The target is an HTH lysR-type domain-containing protein from Halomonas.

Target sequence: MSRIPFPPLNTLRAFEAAARLGSFASAAQELSLTPAAVSHRIKELEGRLDIALFVRLPRGVLLTESGRRYYGRLSNVFTQIEQATKELRQQGVDGPLTLSAPHSFIH

Starting nanobody, numbered sequentially along the chain: EVQLVESGGGLVQPGGSLRLSCAASGFTISSYSMAWFRQAPGKEREFVAESFEEDLTTYGASVVGRFTMSRDDSKNTVYLQMNSLRAEDTAVYYCAAGNKYRARRDFDYWGQGTLVTVSS

Modelled complex:
Amino acid sequence: MSRIPFPPLNTLRAFEAAARLGSFASAAQELSLTPAAVSHRIKELEGRLDIALFVRLPRGVLLTESGRRYYGRLSNVFTQIEQATKELRQQGVDGPLTLSAPHSFIH
Amino acid sequence: EVQLVESGGGLVQPGGSLRLSCAASGFTISSYSMAWFRQAPGKEREFVAESFEEDLTTYGASVVGRFTMSRDDSKNTVYLQMNSLRAEDTAVYYCAAGNKYRARRDFDYWGQGTLVTVSS
Repeated sequence: MSRIPFPPLNTLRAFEAAARLGSFASAAQELSLTPAAVSHRIKELEGRLDIALFVRLPRGVLLTESGRRYYGRLSNVFTQIEQATKELRQQGVDGPLTLSAPHSFIH
Repeated sequence: EVQLVESGGGLVQPGGSLRLSCAASGFTISSYSMAWFRQAPGKEREFVAESFEEDLTTYGASVVGRFTMSRDDSKNTVYLQMNSLRAEDTAVYYCAAGNKYRARRDFDYWGQGTLVTVSS
């Protein structure tokens, strides 16, 4: 059984971070991207969904009603990813010699 | 006047449970995003839970699966059921309220907090 298609994960990451942090600049900082790259990924997501998720204002952004509901669902998904990663790091020591392997972990 | 008043904190042993309440006055919680935060000694304030809709709540990674937030609009009150408590859950717990449509967890109203101590 194949998975049901969903938007590209990088667009979902950009949206979740921007919604949680309240700005494209803050999301860019967290994701190691430029604000323009965050904006582009969110526009791509909105285009694929054909749904506006933010209202852009002169002094910032607000979630649309659809954006708020979608963010709430995605926040739970990314929280579970974060929890799974934390559990792996807490259990990932098979012995002292494996501690050098997780240099790719990101907080 | 807008007030959020937390209650239900106390001393509990590891593995135990507590239920926190946050009673709101001066506004109707159904019009707001409601949240719980906590602050342990020497640490920054940490997100615990946020109620987006009556049927949608999100949690911080450190508490997911152990804590459950709920709201009772008829009593204008939100709750945090805390199960499987651990020493690292020791903190002052704060209730917060903010605009449902703001794109970040920037809450306008905060309670004074209730202390939870998890110790054997």

Every structure and binding outcome here comes from prediction, and none from measurement.

## S51F

The mutation S51F, in the binder's CDR2, is predicted to improve binding. Serine and phenylalanine both only graze target R68, so the contacts do not explain the gain. F51 joins the parent sequence.

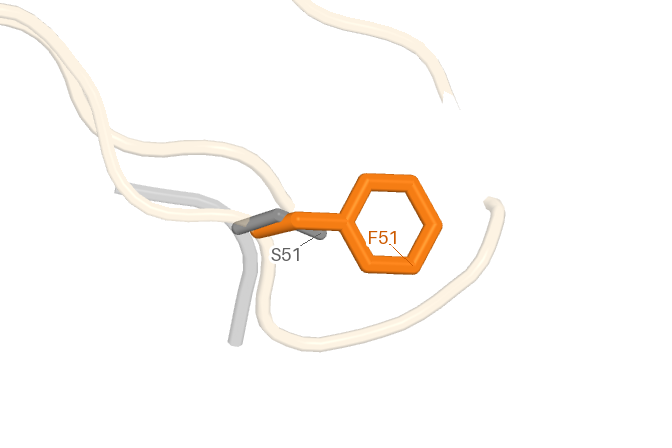
S51F, with the old side chain in gray and the new in orange; target residues, blue in these close-ups, are too distant to appear here. Only one of the repeated predictions is pictured each time, with dashes for its possible hydrogen bonds; the text goes by what most predictions agree on, which may be fewer bonds.

## Y101G

With Y101G in CDR3, computed binding goes down. Glycine keeps the backbone-to-backbone hydrogen bond with target L63, but loses the tyrosine's packing on L63, T64, E65 and R68 and its hydrogen bond to E65. Contacts gained elsewhere do not compensate, which suggests that the side chain matters. The parent keeps Y101.

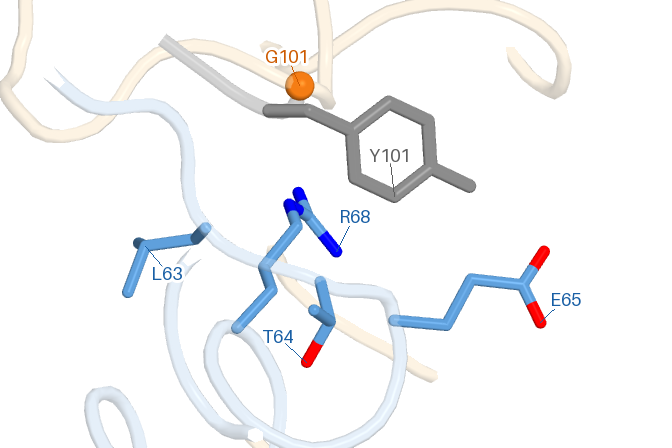
Y101G with target L63, T64, E65 and R68.

## T58R and A103P

Pairing T58R in CDR2 with A103P in CDR3 improves predicted binding. Threonine rested on target G72 and S75, whereas the longer arginine packs against and hydrogen-bonds to both Y71 and S75. Proline, lacking an amide hydrogen, gives up alanine's backbone bond with target G22 and its contact with F54, but packs on A19, G22, V61 and L62, a largely nonpolar patch that suits its ring.

The backbones of binder F51 and Y59 also gain hydrogen bonds to target R68 and N76, respectively. Both mutations carry forward, though their separate contributions are unknown.

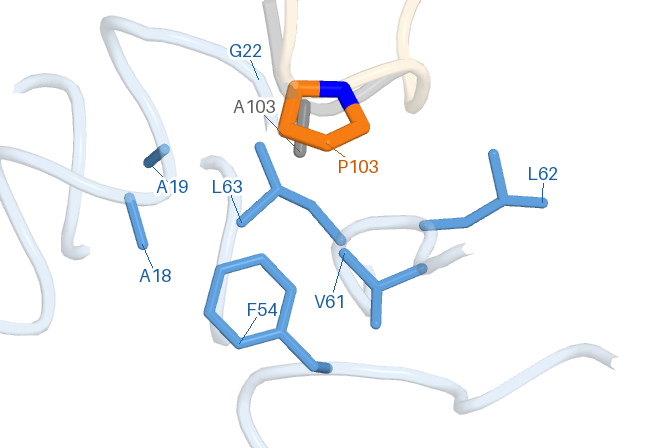
A103P among target A18, A19, G22, F54, V61, L62 and L63.

## L56K

L56K in CDR2 is expected to reduce affinity sharply. The parent's leucine lies against target R69, G72 and R73, while the variant cannot be placed with confidence. A positive charge between two arginines is a plausible cause. L56 stays.

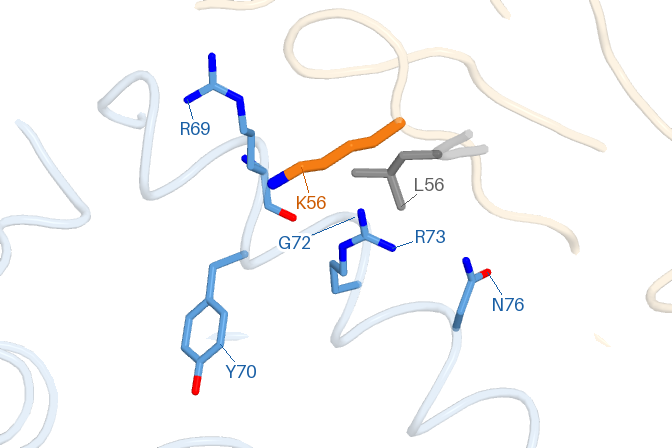
L56K, laid onto the parent's pose, with target R69, Y70, G72, R73 and N76.

## Y59D

Predicted affinity is lower with Y59D in CDR2. Either residue bonds to target N76 through its backbone, and binder Y101 even adds packing on target T64. The contacts leave the decline unexplained, and the mutation is dropped.

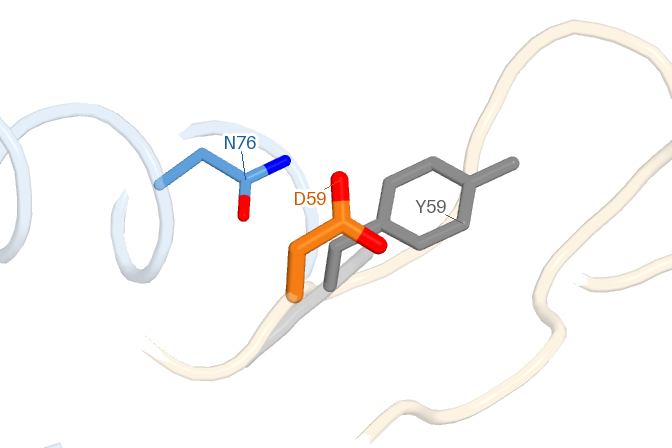
Y59D beside target N76.

## F52L and L56Q

Together, the CDR2 mutations F52L and L56Q are predicted to impair binding severely, and no reliable pose emerges. In the parent, F52 covers target R68, Y71 and G72 and bonds to R68 through its backbone, while L56 covers R69, G72 and R73. Shrinking one hydrophobic group and making the other polar may undermine their shared grip on this helix, but either could be responsible. Neither is kept.

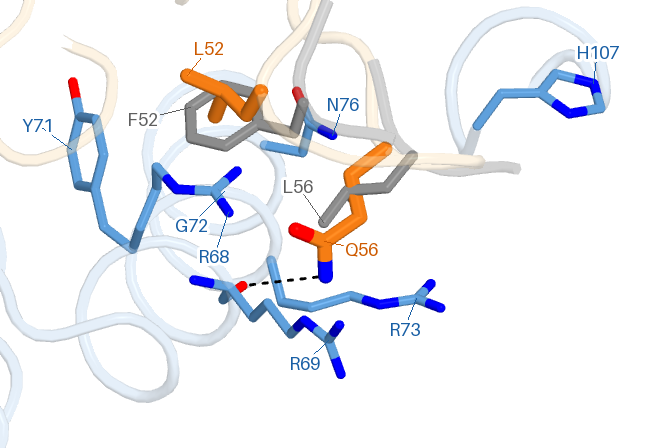
F52L and L56Q with target R68, R69, Y71, G72, R73, N76 and H107.

## S33T

S33T in CDR1 reduces predicted binding. Serine only brushes target R68; threonine makes no stable target contact, and the backbone bond from binder F51 to R68 disappears. Position 33 may therefore act indirectly, by supporting CDR2. Serine remains.

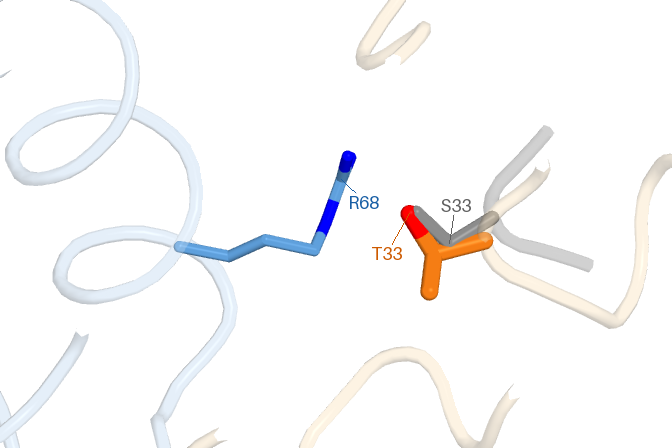
S33T near target R68.

## F51L

Computed binding goes down when CDR2 carries F51L. The backbone hydrogen bond to target R68 fades to a marginal contact, and new salt bridges from binder E53 and D55 to target R68 and R69 do not offset the change. Since phenylalanine outperforms both serine and leucine, its ring may help shape the loop. F51 is retained.

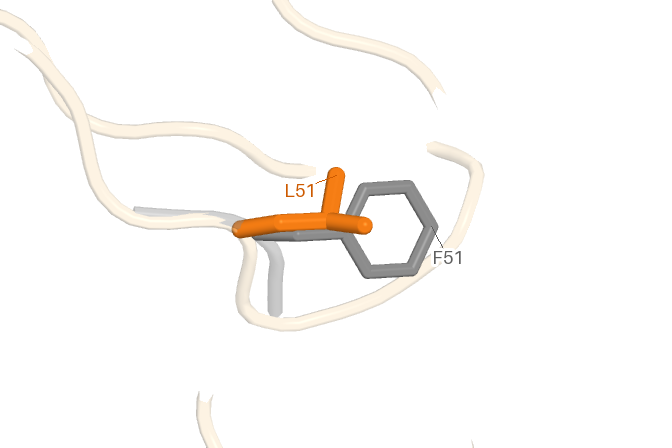
F51L, with no target residue near enough to be drawn.

## R58K

The CDR2 mutation R58K greatly lowers predicted affinity. Lysine still packs on and bonds to target S75 but loses Y71, and binder Y59 loses its backbone bond to target N76. Positive charge alone seems insufficient, perhaps because bridging two hydroxyls takes arginine's broad guanidinium group. The parent is unchanged.

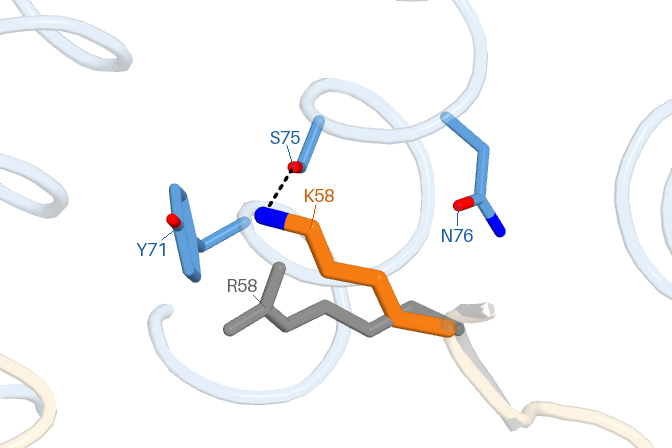
R58K, with the parent laid onto the variant's pose, beside target Y71, S75 and N76.

## K100W

With K100W in CDR3, predicted binding is strongly reduced. Lysine packs on target R68 and bonds to it through the backbone, despite their like charges. Tryptophan removes that repulsion, yet the model finds no dependable arrangement for the complex, possibly because the indole is too bulky here. K100 stays.

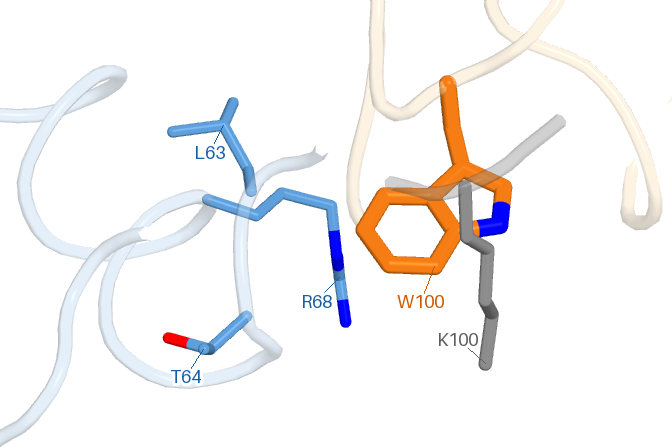
K100W with target L63, T64 and R68.

## R58N

Computed binding falls steeply with R58N in CDR2. The short asparagine touches target G72 and bonds to N76, abandoning Y71 and S75. Binder F51 and Y59 both lose their backbone bonds to the target, and a new salt bridge from binder D55 to target R73 does not rescue the variant. Reach appears to matter, and R58 remains.

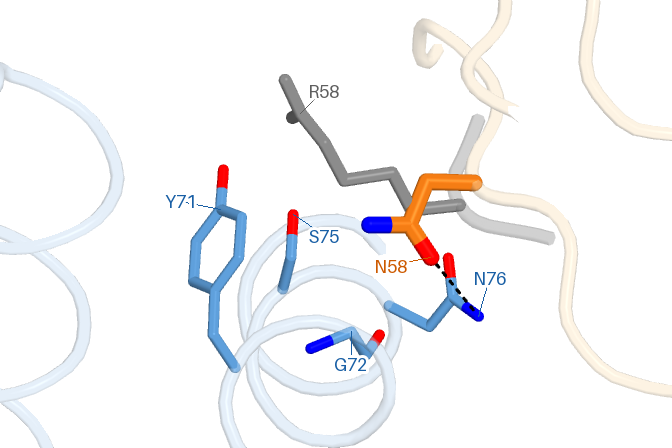
R58N with target Y71, G72, S75 and N76.

## S33A and Y101F

Combining S33A in CDR1 with Y101F in CDR3 is expected to reduce affinity. Each removes a hydroxyl. Alanine loses serine's faint contact with target R68, while phenylalanine keeps the packing and the L63 backbone bond but cannot hydrogen-bond to target E65. Binder F51 and K100 also lose their backbone bonds to R68. The cost cannot be assigned to either mutation, and both are discarded.

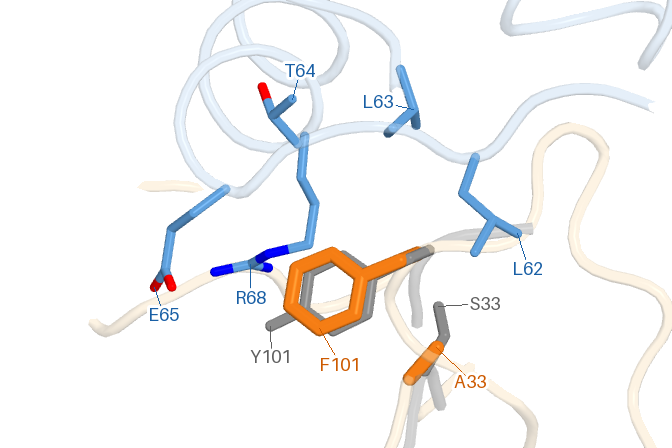
Y101F and S33A with target L62, L63, T64, E65 and R68.

## R58L

Predicted affinity is far lower for R58L in CDR2. Leucine's side chain cannot hydrogen-bond to target Y71 or S75 and packs only on G72. The pose shifts, binder F51 and Y59 lose their backbone bonds, and binder L56 slips off target R69. As with lysine and asparagine, the losses spread along the loop, suggesting that arginine holds CDR2 in place. It stays.

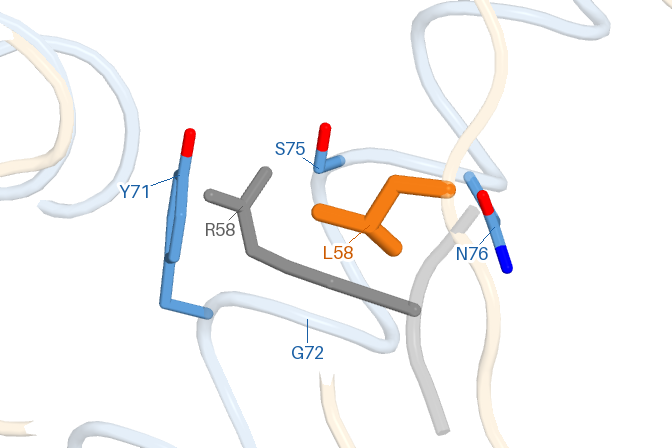
R58L with target Y71, G72, S75 and N76.

## R104G

R104G in CDR3 is predicted to improve binding. Arginine's packing on target L21 gives way to a backbone-to-backbone hydrogen bond with A19, and binder Y101 adds packing on target T64. Arginine made the same A19 bond in the starting design, so glycine's flexibility may simply make it easier to form now that proline precedes it. G104 enters the parent sequence.

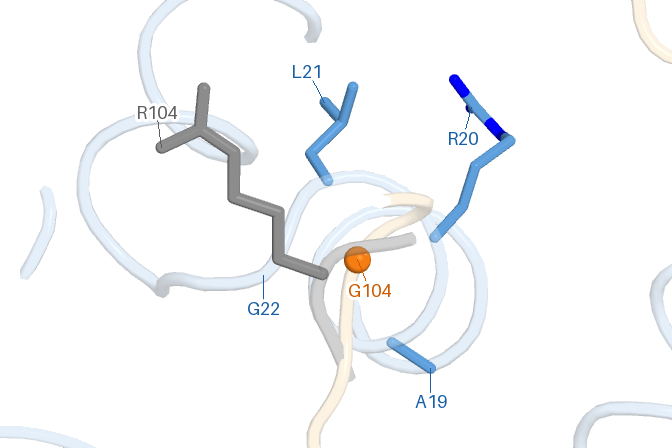
R104G with target A19, R20, L21 and G22.

## K100Q

K100Q in CDR3 leaves predicted binding essentially unchanged. Glutamine has only slight contact with target R68, giving up lysine's packing and backbone bond. However, the like-charge pairing also goes, and binder E53 gains a salt bridge to R68, so the effects may cancel. The parent keeps lysine.

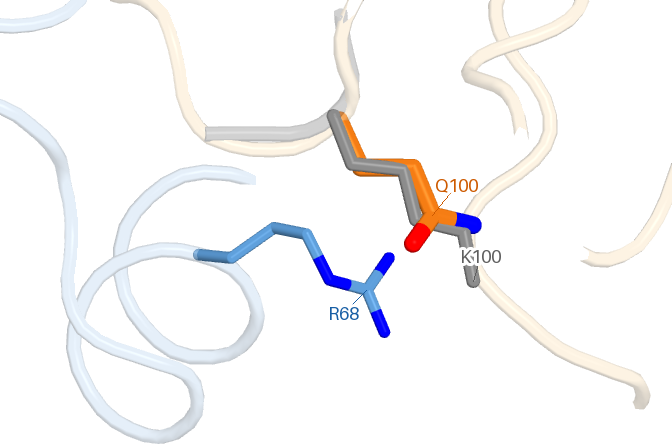
K100Q beside target R68.

## Y59T

Computed binding holds about steady with Y59T in CDR2. The backbone bond to target N76 persists, and binder P103 picks up target F54. The aromatic ring seems dispensable, so aspartate's earlier penalty may reflect its charge or its effect on the loop. Y59 is retained.

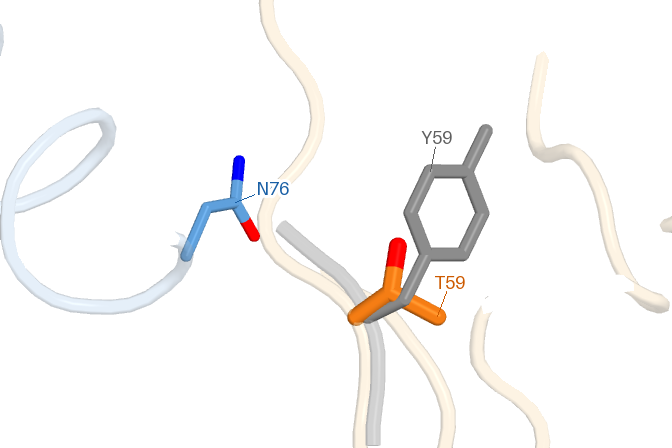
Y59T beside target N76.

## F52Y and R58N

With F52Y and R58N together in CDR2, predicted binding is reduced. Tyrosine reproduces phenylalanine's contacts with target R68, Y71 and G72. Asparagine packs on G72 and bonds to S75 but misses Y71, while binder L56 and Y59 lose contacts with target R69 and N76, respectively.

R58N is the likelier cause, given its result alone. The drop is smaller this time, but the parent also differs, so F52Y cannot be credited. Neither is adopted.

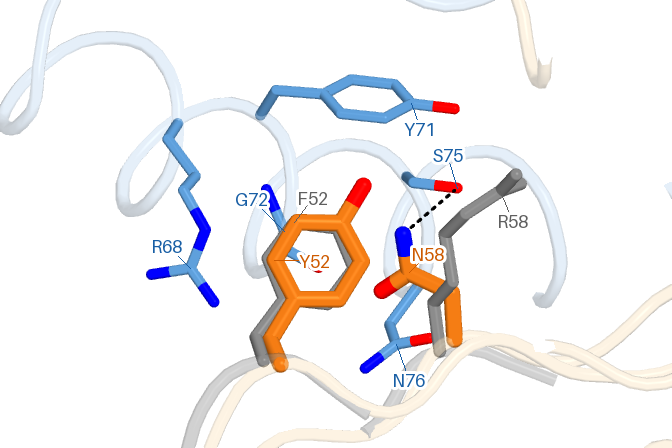
F52Y and R58N with target R68, Y71, G72, S75 and N76.

## L56Y and G104Y

L56Y in CDR2 with G104Y in CDR3 is expected to reduce affinity greatly. Y56 leaves target R69, hydrogen-bonds to N76 and the G72 backbone, and packs as far as the target's S104 and F105. Binder Y104 rests on target R20, without glycine's bond to A19. Binder F52 also loses its backbone bond to target R68, and binder E53 its salt bridge to R69. The rings' new contacts apparently cost more useful ones, though the blame cannot be divided. Both are dropped.

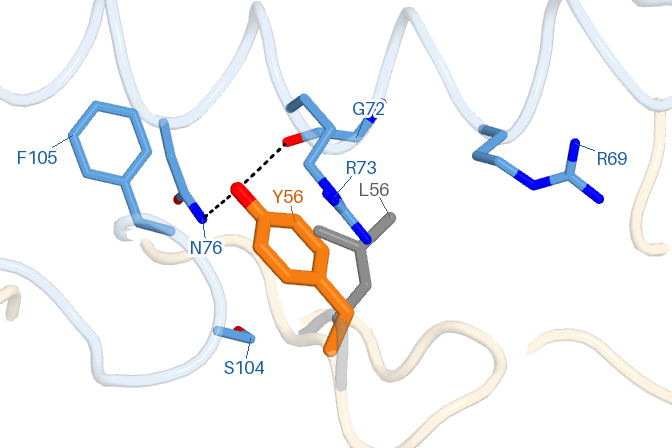
L56Y with target R69, G72, R73, N76, S104 and F105.

## Y101D and G104T

Predicted affinity is much lower with Y101D and G104T in CDR3, and the variant has no trustworthy pose. Aspartate removes the ring that packs on target L63, T64, E65 and R68 and could repel E65. Threonine could restrict the backbone that bonds with target A19. Either may contribute, and the parent stands.

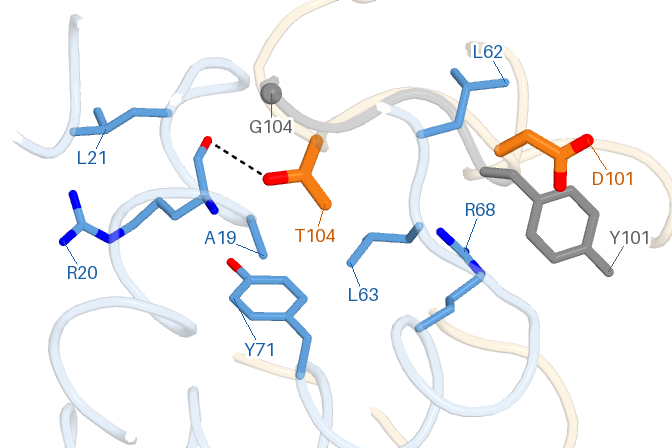
Y101D and G104T with target A19, R20, L21, L62, L63, R68 and Y71.

## Overall best design

The best design carries S51F, T58R, A103P and R104G. Its predicted binding is greatly improved over the start, and its interface is modelled with confidence.

Final sequence: EVQLVESGGGLVQPGGSLRLSCAASGFTISSYSMAWFRQAPGKEREFVAEFFEEDLTRYGASVVGRFTMSRDDSKNTVYLQMNSLRAEDTAVYYCAAGNKYRPGRDFDYWGQGTLVTVSS

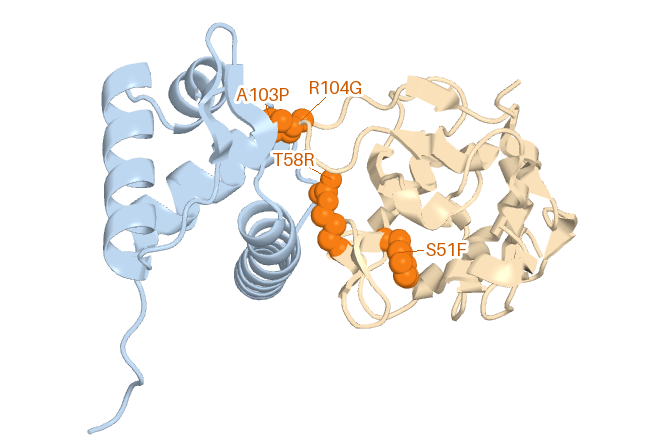
The final complex, with the target pale blue, the binder pale orange and the side chains that differ from the start as orange spheres.

## What the predictions favor

Along the target helix from R68 to N76, the predictions favor an aromatic residue at binder position 52, leucine at 56 and, most clearly, arginine at 58 to hydrogen-bond with both Y71 and S75. Phenylalanine at 51 and serine at 33 are preferred, probably as support for CDR2.

In CDR3, they favor tyrosine at 101, which packs against target L63, T64, E65 and R68 and bonds to E65. Glycine at 104 allows a backbone bond with target A19. Proline at 103 fits the patch around target V61 and L62, though it was never tested alone.

There is some latitude for threonine at binder position 59 and glutamine at 100. Avoid lysine at 56, lysine, asparagine or leucine at 58, aspartate at 59, tryptophan at 100 and loss of the ring at 101. New salt bridges or extra packing are not enough to raise predicted affinity when the established hydrogen bonds to target R68, Y71 and N76 give way.